# Editing a nanobody against bacterial MsrB

An aspartate on a loop of the target, met by four residues of the starting nanobody, was the most distinctive feature of this site. The target was the bacterial peptide methionine sulfoxide reductase MsrB, an enzyme that repairs oxidized methionine. All structures here were predicted, and every verdict on binding was computed from them rather than measured.

Target sequence: MATSSGGSSEGAAPQCPLPLSDEELKKRLTAEQYQVTREGGTERPFANAYWNNKQPGLYVDVITGEPLFVSTDKFDSRTGWPSFTKPIKPEMVEERTDTGHGMVRTEVRAKGSGSHLGHVFDDGPAPTGQRYCINSAALRFIPWEDLEQAGYGQYRSLFTDTPSAH

Starting nanobody: QVQLVESGGGMVQPGGSLRLSCAASGFPVSRHSMSWVRRAPGKGPEWVSVIRRYRGRASYADSVEGRFTISRDNAKNTLYLQMNSLKPEDTALYYCARQRHRGMGVSYDYWGQGTQVTVSS

A model of the two together, with the target as the first chain:
């Protein structure tokens, strides 16, 4: 590309906007993160970063930083992947019928990044009855105590008066 | 005992309609995701439609979307498939099946015996 017409989006560079080139994603993401988010892979159960994470905090899109899930919606599904009863807001995800691998499932993708996140099942707990079974490699966790300094202070209202001891 | 019994199949000309029924016993259909699966002559099973436990949301195979409608009547414990604008390629034995979830997978733990649909001129 030609260089510099000089203009630049100075001052308020947001988190990396989409679309990013595939080459840039491969530099930023681990191989597993790339395989999951871009190629629709699934992590191994019980061997991923967040399957047993019980800390209060926010789960954001590993690519864009967009908030997707919150710890207060997380539950122990005993499946070996992090599981949530719902996304923070329905419009942050897209659900599609997935007929791959001889199964019919509902795929969950991040609407902003287009990343594969995982699948949703109807065997979850009340009140939603849903189990969003999500790959840790599609997420980055921000502990509650770090929310403000990480630029997510507006999401502290999702936590009423944490932290639940249990 | 869980049982699924399909009915409502038959012969119909292209462009016609049929409504299939699947009477369930031994469990409430409202508490499970339920599917229609078909097997055409000489072919393996092909998923047709699912109605999810969650809010009764429905999904369809591309080949039938816009023509078929899955529904259920919880009071009668019965699953339905309304089939409109039928084509010869819809000829098949149609089964209802109950979904079972496991981890990131699904399978079918109970099947009916099927009802035959034949579309020919």
């Amino acid at each position: 590309m030609a260089t510099s017409s000089g203009g630049s989006s100075e001052g308020a560079a947001p988190q990396c906007p989409l679309p990013l080139s595939d080459e840039e994603l491969k530099k930023r993401l681990t191989a597993e993160q790339y395989q999951v988010t871009r190629e629709g892979g699934t992590e191994r159960p019980f061997a991923n970063a967040y399957w047993n994470n019980k800390q209060p905090g926010l789960y954001v899109d590993v690519i864009t930083g967009e908030p997707l899930f919150v710890s207060t919606d997380k539950f122990d599904s005993r499946t070996g992947w992090p599981s949530f009863t719902k996304p923070i807001k329905p419009e942050m995800v897209e659900e599609r019928t997935d007929t791959g691998h001889g199964m019919v499932r509902t795929e969950v993708r991040a609407k902003g990044s287009g990343s594969h996140l995982g699948h949703v099942f109807d065997d979850g707990p009340a009140p939603t009855g849903q189990r969003y079974c999500i790959n840790s490699a599609a997420l980055r966790f921000i502990p509650w105590e770090d929310l403000e300094q990480a630029g997510y202070g507006q999401y502290r209202s999702l936590f009423t008066d944490t932290p639940s001891a249990h | 005992q869980v049982q699924l019994v399909e009915s409502g199949g038959g012969m119909v000309q292209p462009g016609g309609s049929l409504r299939l029924s699947c009477a369930a016993s031994g469990f409430p259909v409202s508490r499970h995701s339920m599917s229609w699966v078909r097997r055409a002559p000489g072919k393996g099973p092909e998923w047709v439609s699912v109605i999810r436990r969650y809010r009764g949301r429905a999904s369809y195979a591309d080949s039938v979307e816009g023509r078929f409608t899955i529904s259920r009547d919880n009071a009668k414990n019965t699953l339905y498939l309304q089939m409109n604008s039928l084509k010869p390629e819809d000829t098949a034995l149609y089964y209802c099946a109950r979904q079972r979830h496991r981890g990131m997978g699904v399978s079918y733990d109970y099947w009916g015996q099927g009802t035959q649909v034949t579309v020919s001129s």

Residues are numbered sequentially along each chain, not by an antibody scheme. The binder's CDR2 loop faced that aspartate, Asp122, and the target's Glu95, while CDR3 lay against the target's Trp81, Met103, Arg105 and Phe121. Each mutant was made from the parent sequence, meaning the best design up to that point.

Mutant 1. The edit put threonine in place of the binder's Val106, a CDR3 residue resting on the target's Met103, Arg105 and Phe121. It strengthened predicted binding and was carried forward. The threonine kept the first two contacts, and the binder's Gln99 gained a hydrogen bond to the backbone of target Val104. Threonine resembles valine in shape but carries a hydroxyl, which may suit a spot near exposed backbone.

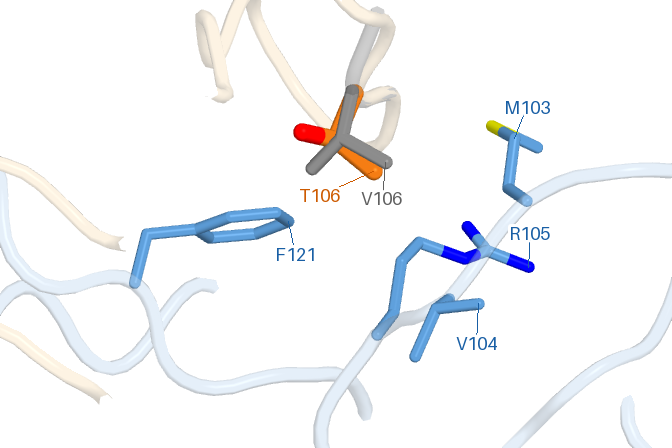
Threonine in place of binder Val106, with the old side chain gray, the new one orange, and target Met103, Val104, Arg105 and Phe121 blue. Here and below, any dashes link polar atoms that lie close in one sampled model; the text follows the consensus of the predictions, so the two can differ.

Mutant 2. Phenylalanine went in place of His101 in CDR3, which had touched the target's Phe121 and Asp123. Against the target, this mutant was predicted to perform better than the parent sequence, and it became the new parent. The ring kept both contacts and also reached target Asp122. A less polar side chain probably made a better partner for Phe121.

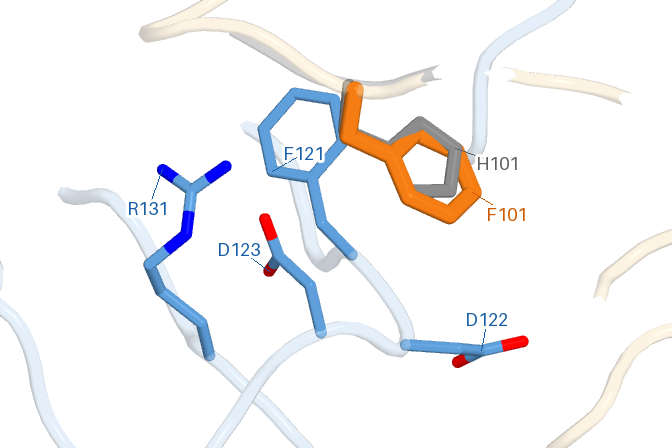
Phenylalanine in place of binder His101, with target Phe121, Asp122, Asp123 and Arg131.

Mutant 3. Leucine went in place of Tyr54 in CDR2, and aspartate in place of Gly103 in CDR3. The tyrosine had leaned on target Gln130 and hydrogen-bonded through its backbone to Asp122, while the glycine's backbone had bonded to target Arg131. The prediction flagged the pair as probably far looser than the parent sequence, which was retained. The mutant could not be placed reliably on the target, so no contacts explained the loss, and neither edit could be blamed alone.

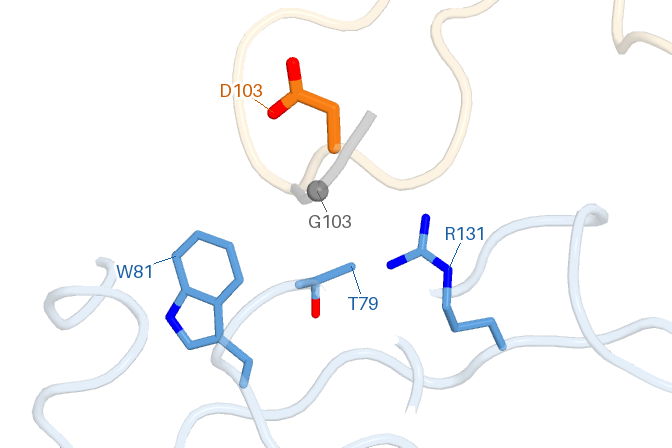
Aspartate in place of binder Gly103, with target Thr79, Trp81 and Arg131.

Mutant 4. CDR3 received leucine in place of Met104 and tyrosine in place of Gly105. The methionine had sat against the target's Thr42, Trp81 and Cys133, its backbone bonded to Arg105; the glycine had only grazed Met103, Arg105 and Phe121. Benchmarked against the parent sequence, the mutant ranked about equally for predicted binding and was set aside. Leucine traded Thr42 for Phe121, and tyrosine settled on Met103 as the binder's Thr106 shifted from Met103 to Phe121. Contacts seemed to have been redistributed with little net gain.

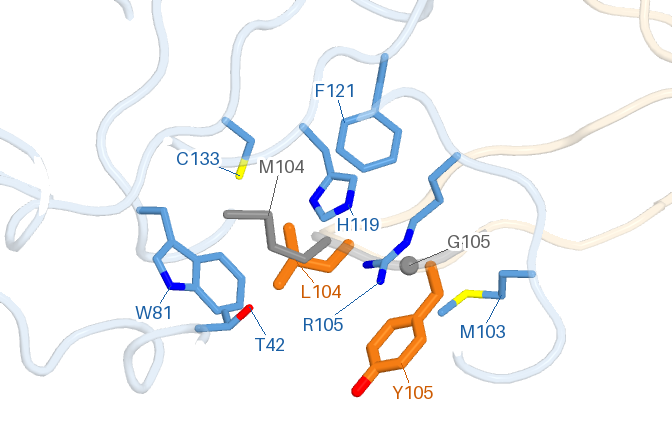
Leucine and tyrosine in place of binder Met104 and Gly105, with target Thr42, Trp81, Met103, Arg105, His119, Phe121 and Cys133.

Mutant 5. Lysine went in place of Arg57, a CDR2 residue salt-bridged to target Glu95, and valine in place of the binder's Thr106, which had touched target Met103 and Arg105. Carrying both, the binder was expected to bind much like the parent sequence, and neither was kept. Lysine hardly reached Glu95, valine lay against Arg105 and Phe121, and the binder's Gln99 lost its hydrogen bond. The salt bridge therefore looked dispensable, although the contacts did not explain why undoing the first edit cost nothing evident here.

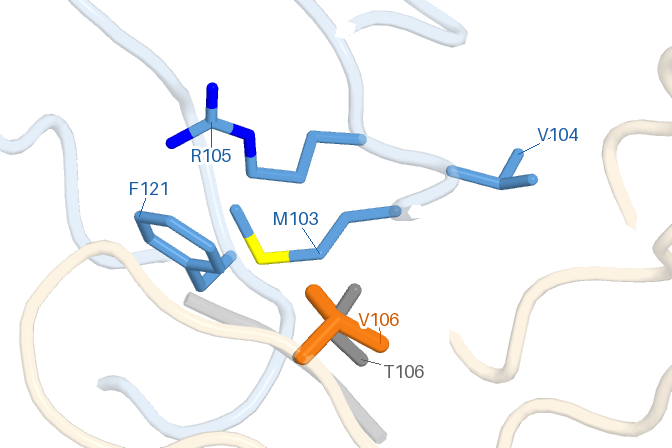
Valine in place of binder Thr106, with target Met103, Val104, Arg105 and Phe121.

Mutant 6. Asparagine went in place of the binder's Met104, the neighbor of target Thr42, Trp81 and Cys133. The edit left predicted binding about as it was and was not adopted. Asparagine held only Trp81 and the backbone bond to target Arg105. Meanwhile, the binder's Thr106 moved from target Met103 to Phe121 and bonded to the backbone of Val104. Position 104 of the binder may have been tolerant because its backbone bond needed no particular side chain.

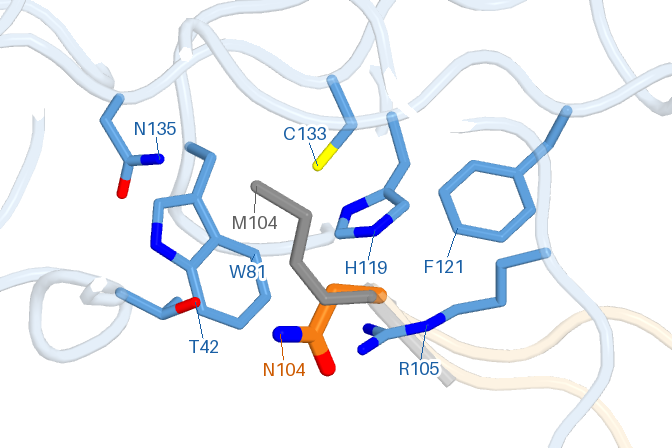
Asparagine in place of binder Met104, with target Thr42, Trp81, Arg105, His119, Phe121, Cys133 and Asn135.

Mutant 7. Serine went in place of Arg53 in CDR2, and leucine in place of Phe101 in CDR3. The arginine had pressed against target Asp122 and hydrogen-bonded to it, and the phenylalanine had covered Phe121, Asp122 and Asp123. In the prediction, this mutant performed far worse than the parent sequence and was dropped. No trustworthy arrangement of the complex emerged, leaving both the cause and each edit's share unknown.

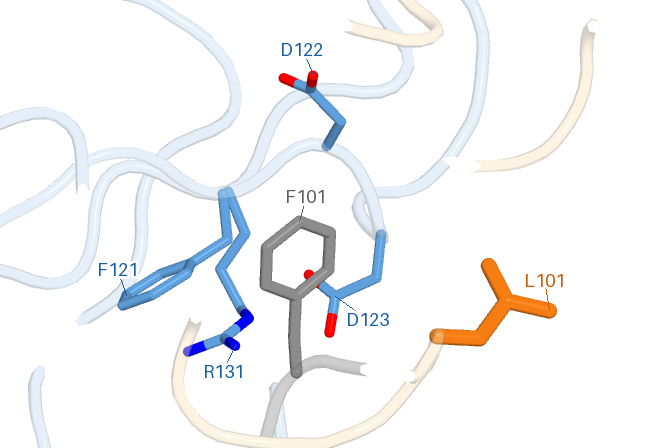
Leucine in place of binder Phe101, laid onto the parent's pose, with target Phe121, Asp122, Asp123 and Arg131.

Mutant 8. Phenylalanine in place of the binder's Tyr54 removed the hydroxyl from a residue that had touched target Gln130 and bonded through its backbone to Asp122. Modelled binding was probably indistinguishable from that of the parent sequence, so tyrosine stayed. The ring still rested on Gln130, although the backbone bond was gone. This suggested that the ring mattered more than its hydroxyl.

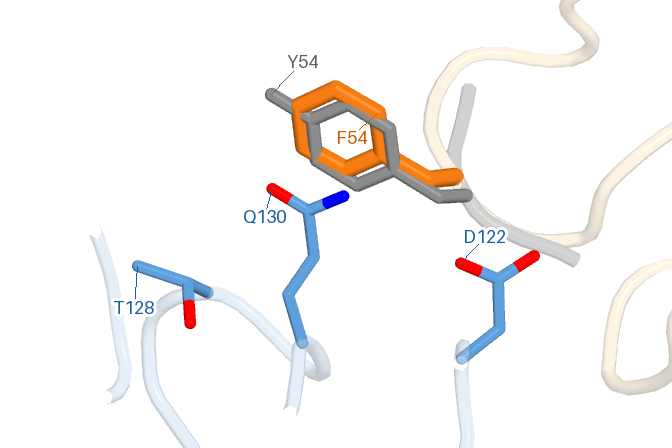
Phenylalanine in place of binder Tyr54, with target Asp122, Thr128 and Gln130.

Mutant 9. Asparagine went in place of Arg52 in CDR2, which had formed salt bridges with both Glu95 and Asp122 of the target. Set beside the parent sequence, the mutant ranked far lower for predicted binding and was discarded. Asparagine touched Asp122 but replaced neither bridge. The binder's Tyr54 also slid from target Gln130 to Gly129, its Gln99 lost a hydrogen bond, and its Thr106 left target Met103. A short, neutral side chain presumably could not tie the two acids together.

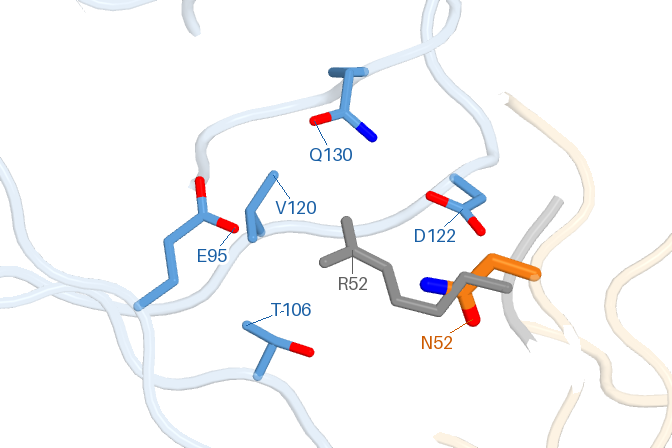
Asparagine in place of binder Arg52, with target Glu95, Thr106, Val120, Asp122 and Gln130.

Mutant 10. Arginine went in place of the binder's Tyr54, the partner of target Gln130 and Asp122. With this edit, the binder was predicted to bind far worse than the parent sequence, which stood. The arginine merely brushed target Asp122, Thr128 and Gly129. The binder's Arg52 lost its close packing against Asp122, although its Met104 gained target Ile134. Extra positive charge near an acid was apparently no substitute for a ring on Gln130.

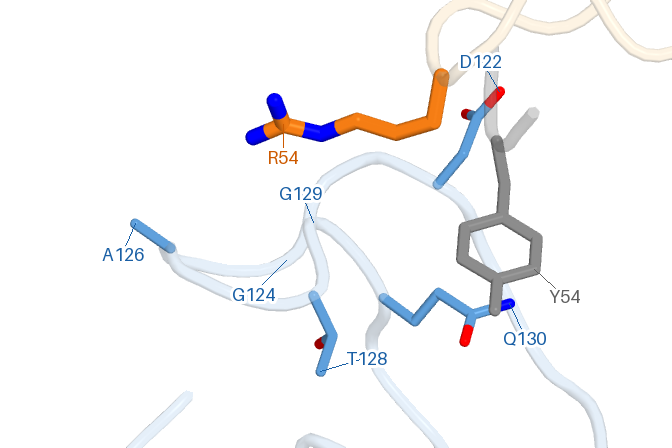
Arginine in place of binder Tyr54, with target Asp122, Gly124, Ala126, Thr128, Gly129 and Gln130.

Mutant 11. CDR3 took isoleucine in place of Phe101 and threonine in place of Gly105. The phenylalanine had contacted target Phe121, Asp122 and Asp123, while the glycine had skimmed Met103, Arg105 and Phe121. Together the edits strengthened predicted binding, and both entered the parent sequence. Isoleucine held Phe121 and Asp123, and the new threonine rested on Met103. The binder's Met104 and Thr106 both gained Phe121, with Thr106 leaving Met103 and bonding to the backbone of target Val104. The loop may have fitted more snugly around Phe121, but neither edit was tested alone.

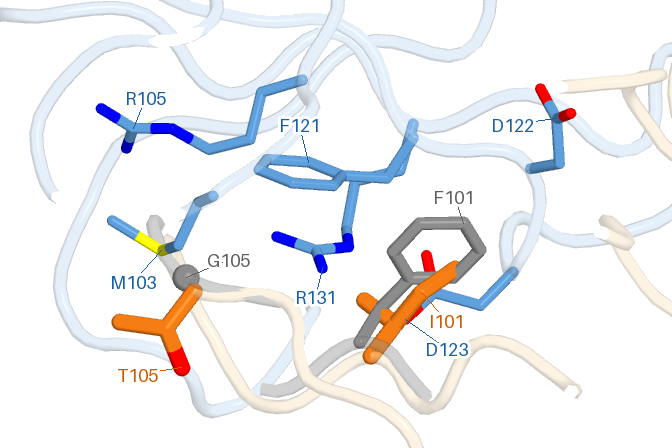
Isoleucine and threonine in place of binder Phe101 and Gly105, with target Met103, Arg105, Phe121, Asp122, Asp123 and Arg131.

Mutant 12. Serine went in place of the binder's Tyr54, which now lay against both Asp122 and Gln130 of the target and kept its backbone bond. This mutant was predicted to perform worse than the parent sequence and was not kept. Serine hydrogen-bonded to Asp122 but lost the packing on both residues. A small polar contact probably could not repay the surface that a ring had covered.

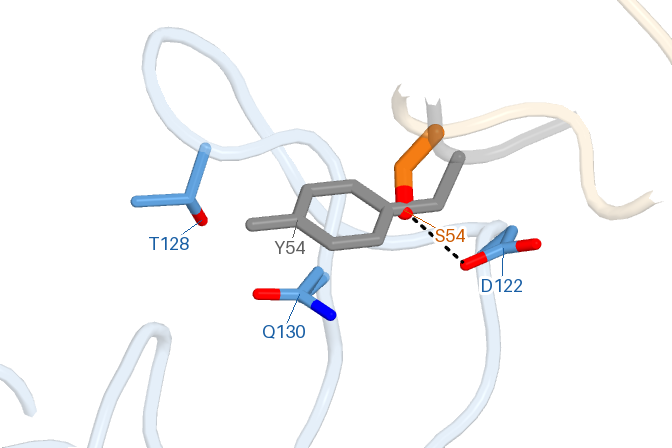
Serine in place of binder Tyr54, with target Asp122, Thr128 and Gln130.

Mutant 13. Lysines went in place of the binder's Arg52, which bridged target Glu95 and Asp122, and Arg57, by now only faintly touching Glu95. The prediction marked the pair as probably much looser than the parent sequence, and it was rejected. Lys52 touched Asp122 and bonded to the target's Thr106 but formed neither salt bridge, while Lys57 remained marginal. The binder gained contacts with target Gly102, while its Tyr54 left Gln130 and its Ser59 left Thr97. Since Lys57 had been tolerated in mutant 5, position 52 was the likelier cause: arginine's broad guanidinium group can span two acids more readily than lysine's single amine.

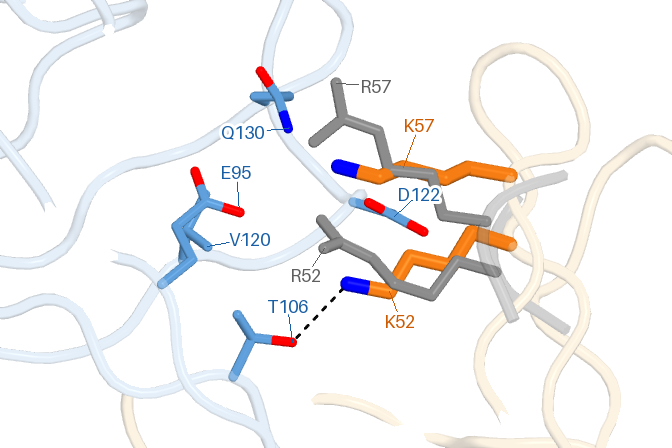
Lysines in place of binder Arg52 and Arg57, with target Glu95, Thr106, Val120, Asp122 and Gln130.

Mutant 14. CDR2 received tyrosine in place of Val50, which had scarcely met target Val104, and asparagine in place of Arg52, the link to Glu95 and Asp122. Compared with the parent sequence, the mutant ranked far lower for computed binding and was dropped. Tyrosine made firmer contact with Val104, but asparagine only rested on Asp122, and the binder's Tyr54 moved from target Gln130 to the backbone of Pro127. As in mutant 9, the missing salt bridges were the probable cause.

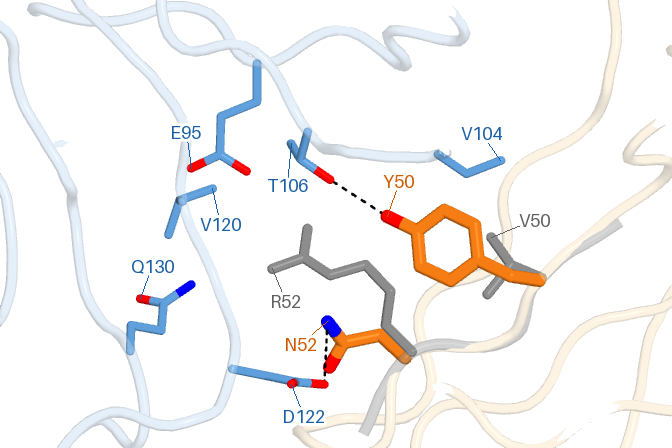
Tyrosine and asparagine in place of binder Val50 and Arg52, with target Glu95, Val104, Thr106, Val120, Asp122 and Gln130.

Mutant 15. Isoleucine went in place of the binder's Thr105, which had touched target Met103, and leucine in place of its Thr106, which had touched Phe121 and bonded to the backbone of Val104. Carrying these edits, the binder was expected to bind far worse than the parent sequence, and they were not kept. Isoleucine found no lasting contact, and leucine met only target Arg105. Despite new contacts with target Gly102 and Gly124, the binder lost the links from Arg52 to Glu95, Tyr54 to Gln130 and Ser59 to Thr97. The bulkier pair may have pushed the whole binder out of position.

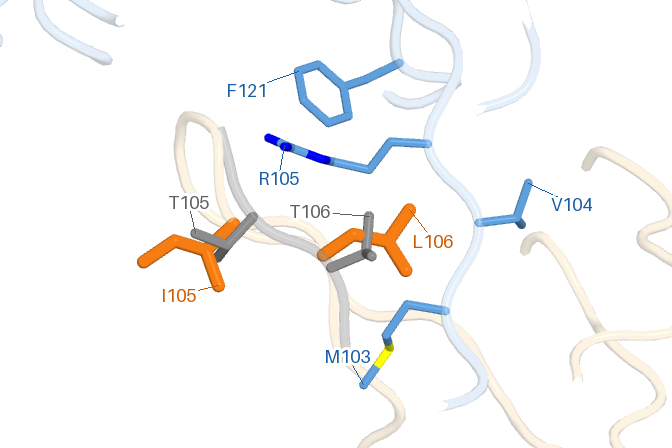
Isoleucine and leucine in place of binder Thr105 and Thr106, with target Met103, Val104, Arg105 and Phe121.

The best design overall was mutant 11, with isoleucine in place of the original His101 and threonines in place of Gly105 and Val106. Its predicted binding was far better than that of the starting nanobody, and its interface was modelled with confidence.

Final sequence: QVQLVESGGGMVQPGGSLRLSCAASGFPVSRHSMSWVRRAPGKGPEWVSVIRRYRGRASYADSVEGRFTISRDNAKNTLYLQMNSLKPEDTALYYCARQRIRGMTTSYDYWGQGTQVTVSS

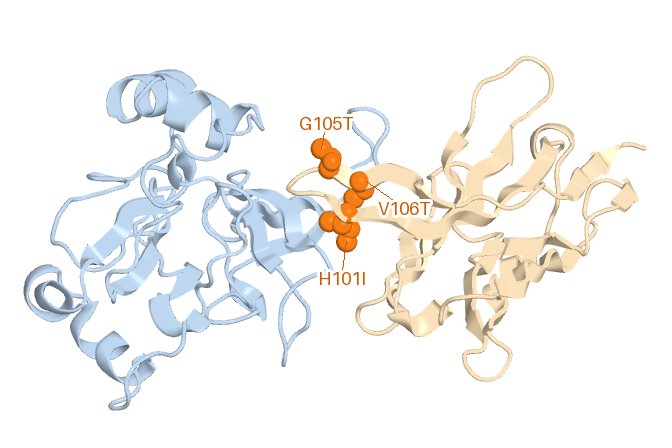
The whole final complex, with the target pale blue, the binder pale orange, and side chains that differ from the start as orange spheres.

In CDR2, the predictions favored arginine at 52, bridging the target's Glu95 and Asp122, and an aromatic ring at 54 against Gln130. In CDR3, they favored a hydrophobic side chain at 101 on target Phe121, with compact threonines at 105 and 106 beside target Met103 and the Val104 backbone. Binder positions 57 and 104 appeared more forgiving. The binder's Trp47, Arg53, Ser59, Gln99 and Gly103 also carried contacts, but none was edited alone. The predictions argued against giving up Arg52, probably even for lysine, against serine or arginine at 54, and against larger aliphatic residues at 105 and 106 together.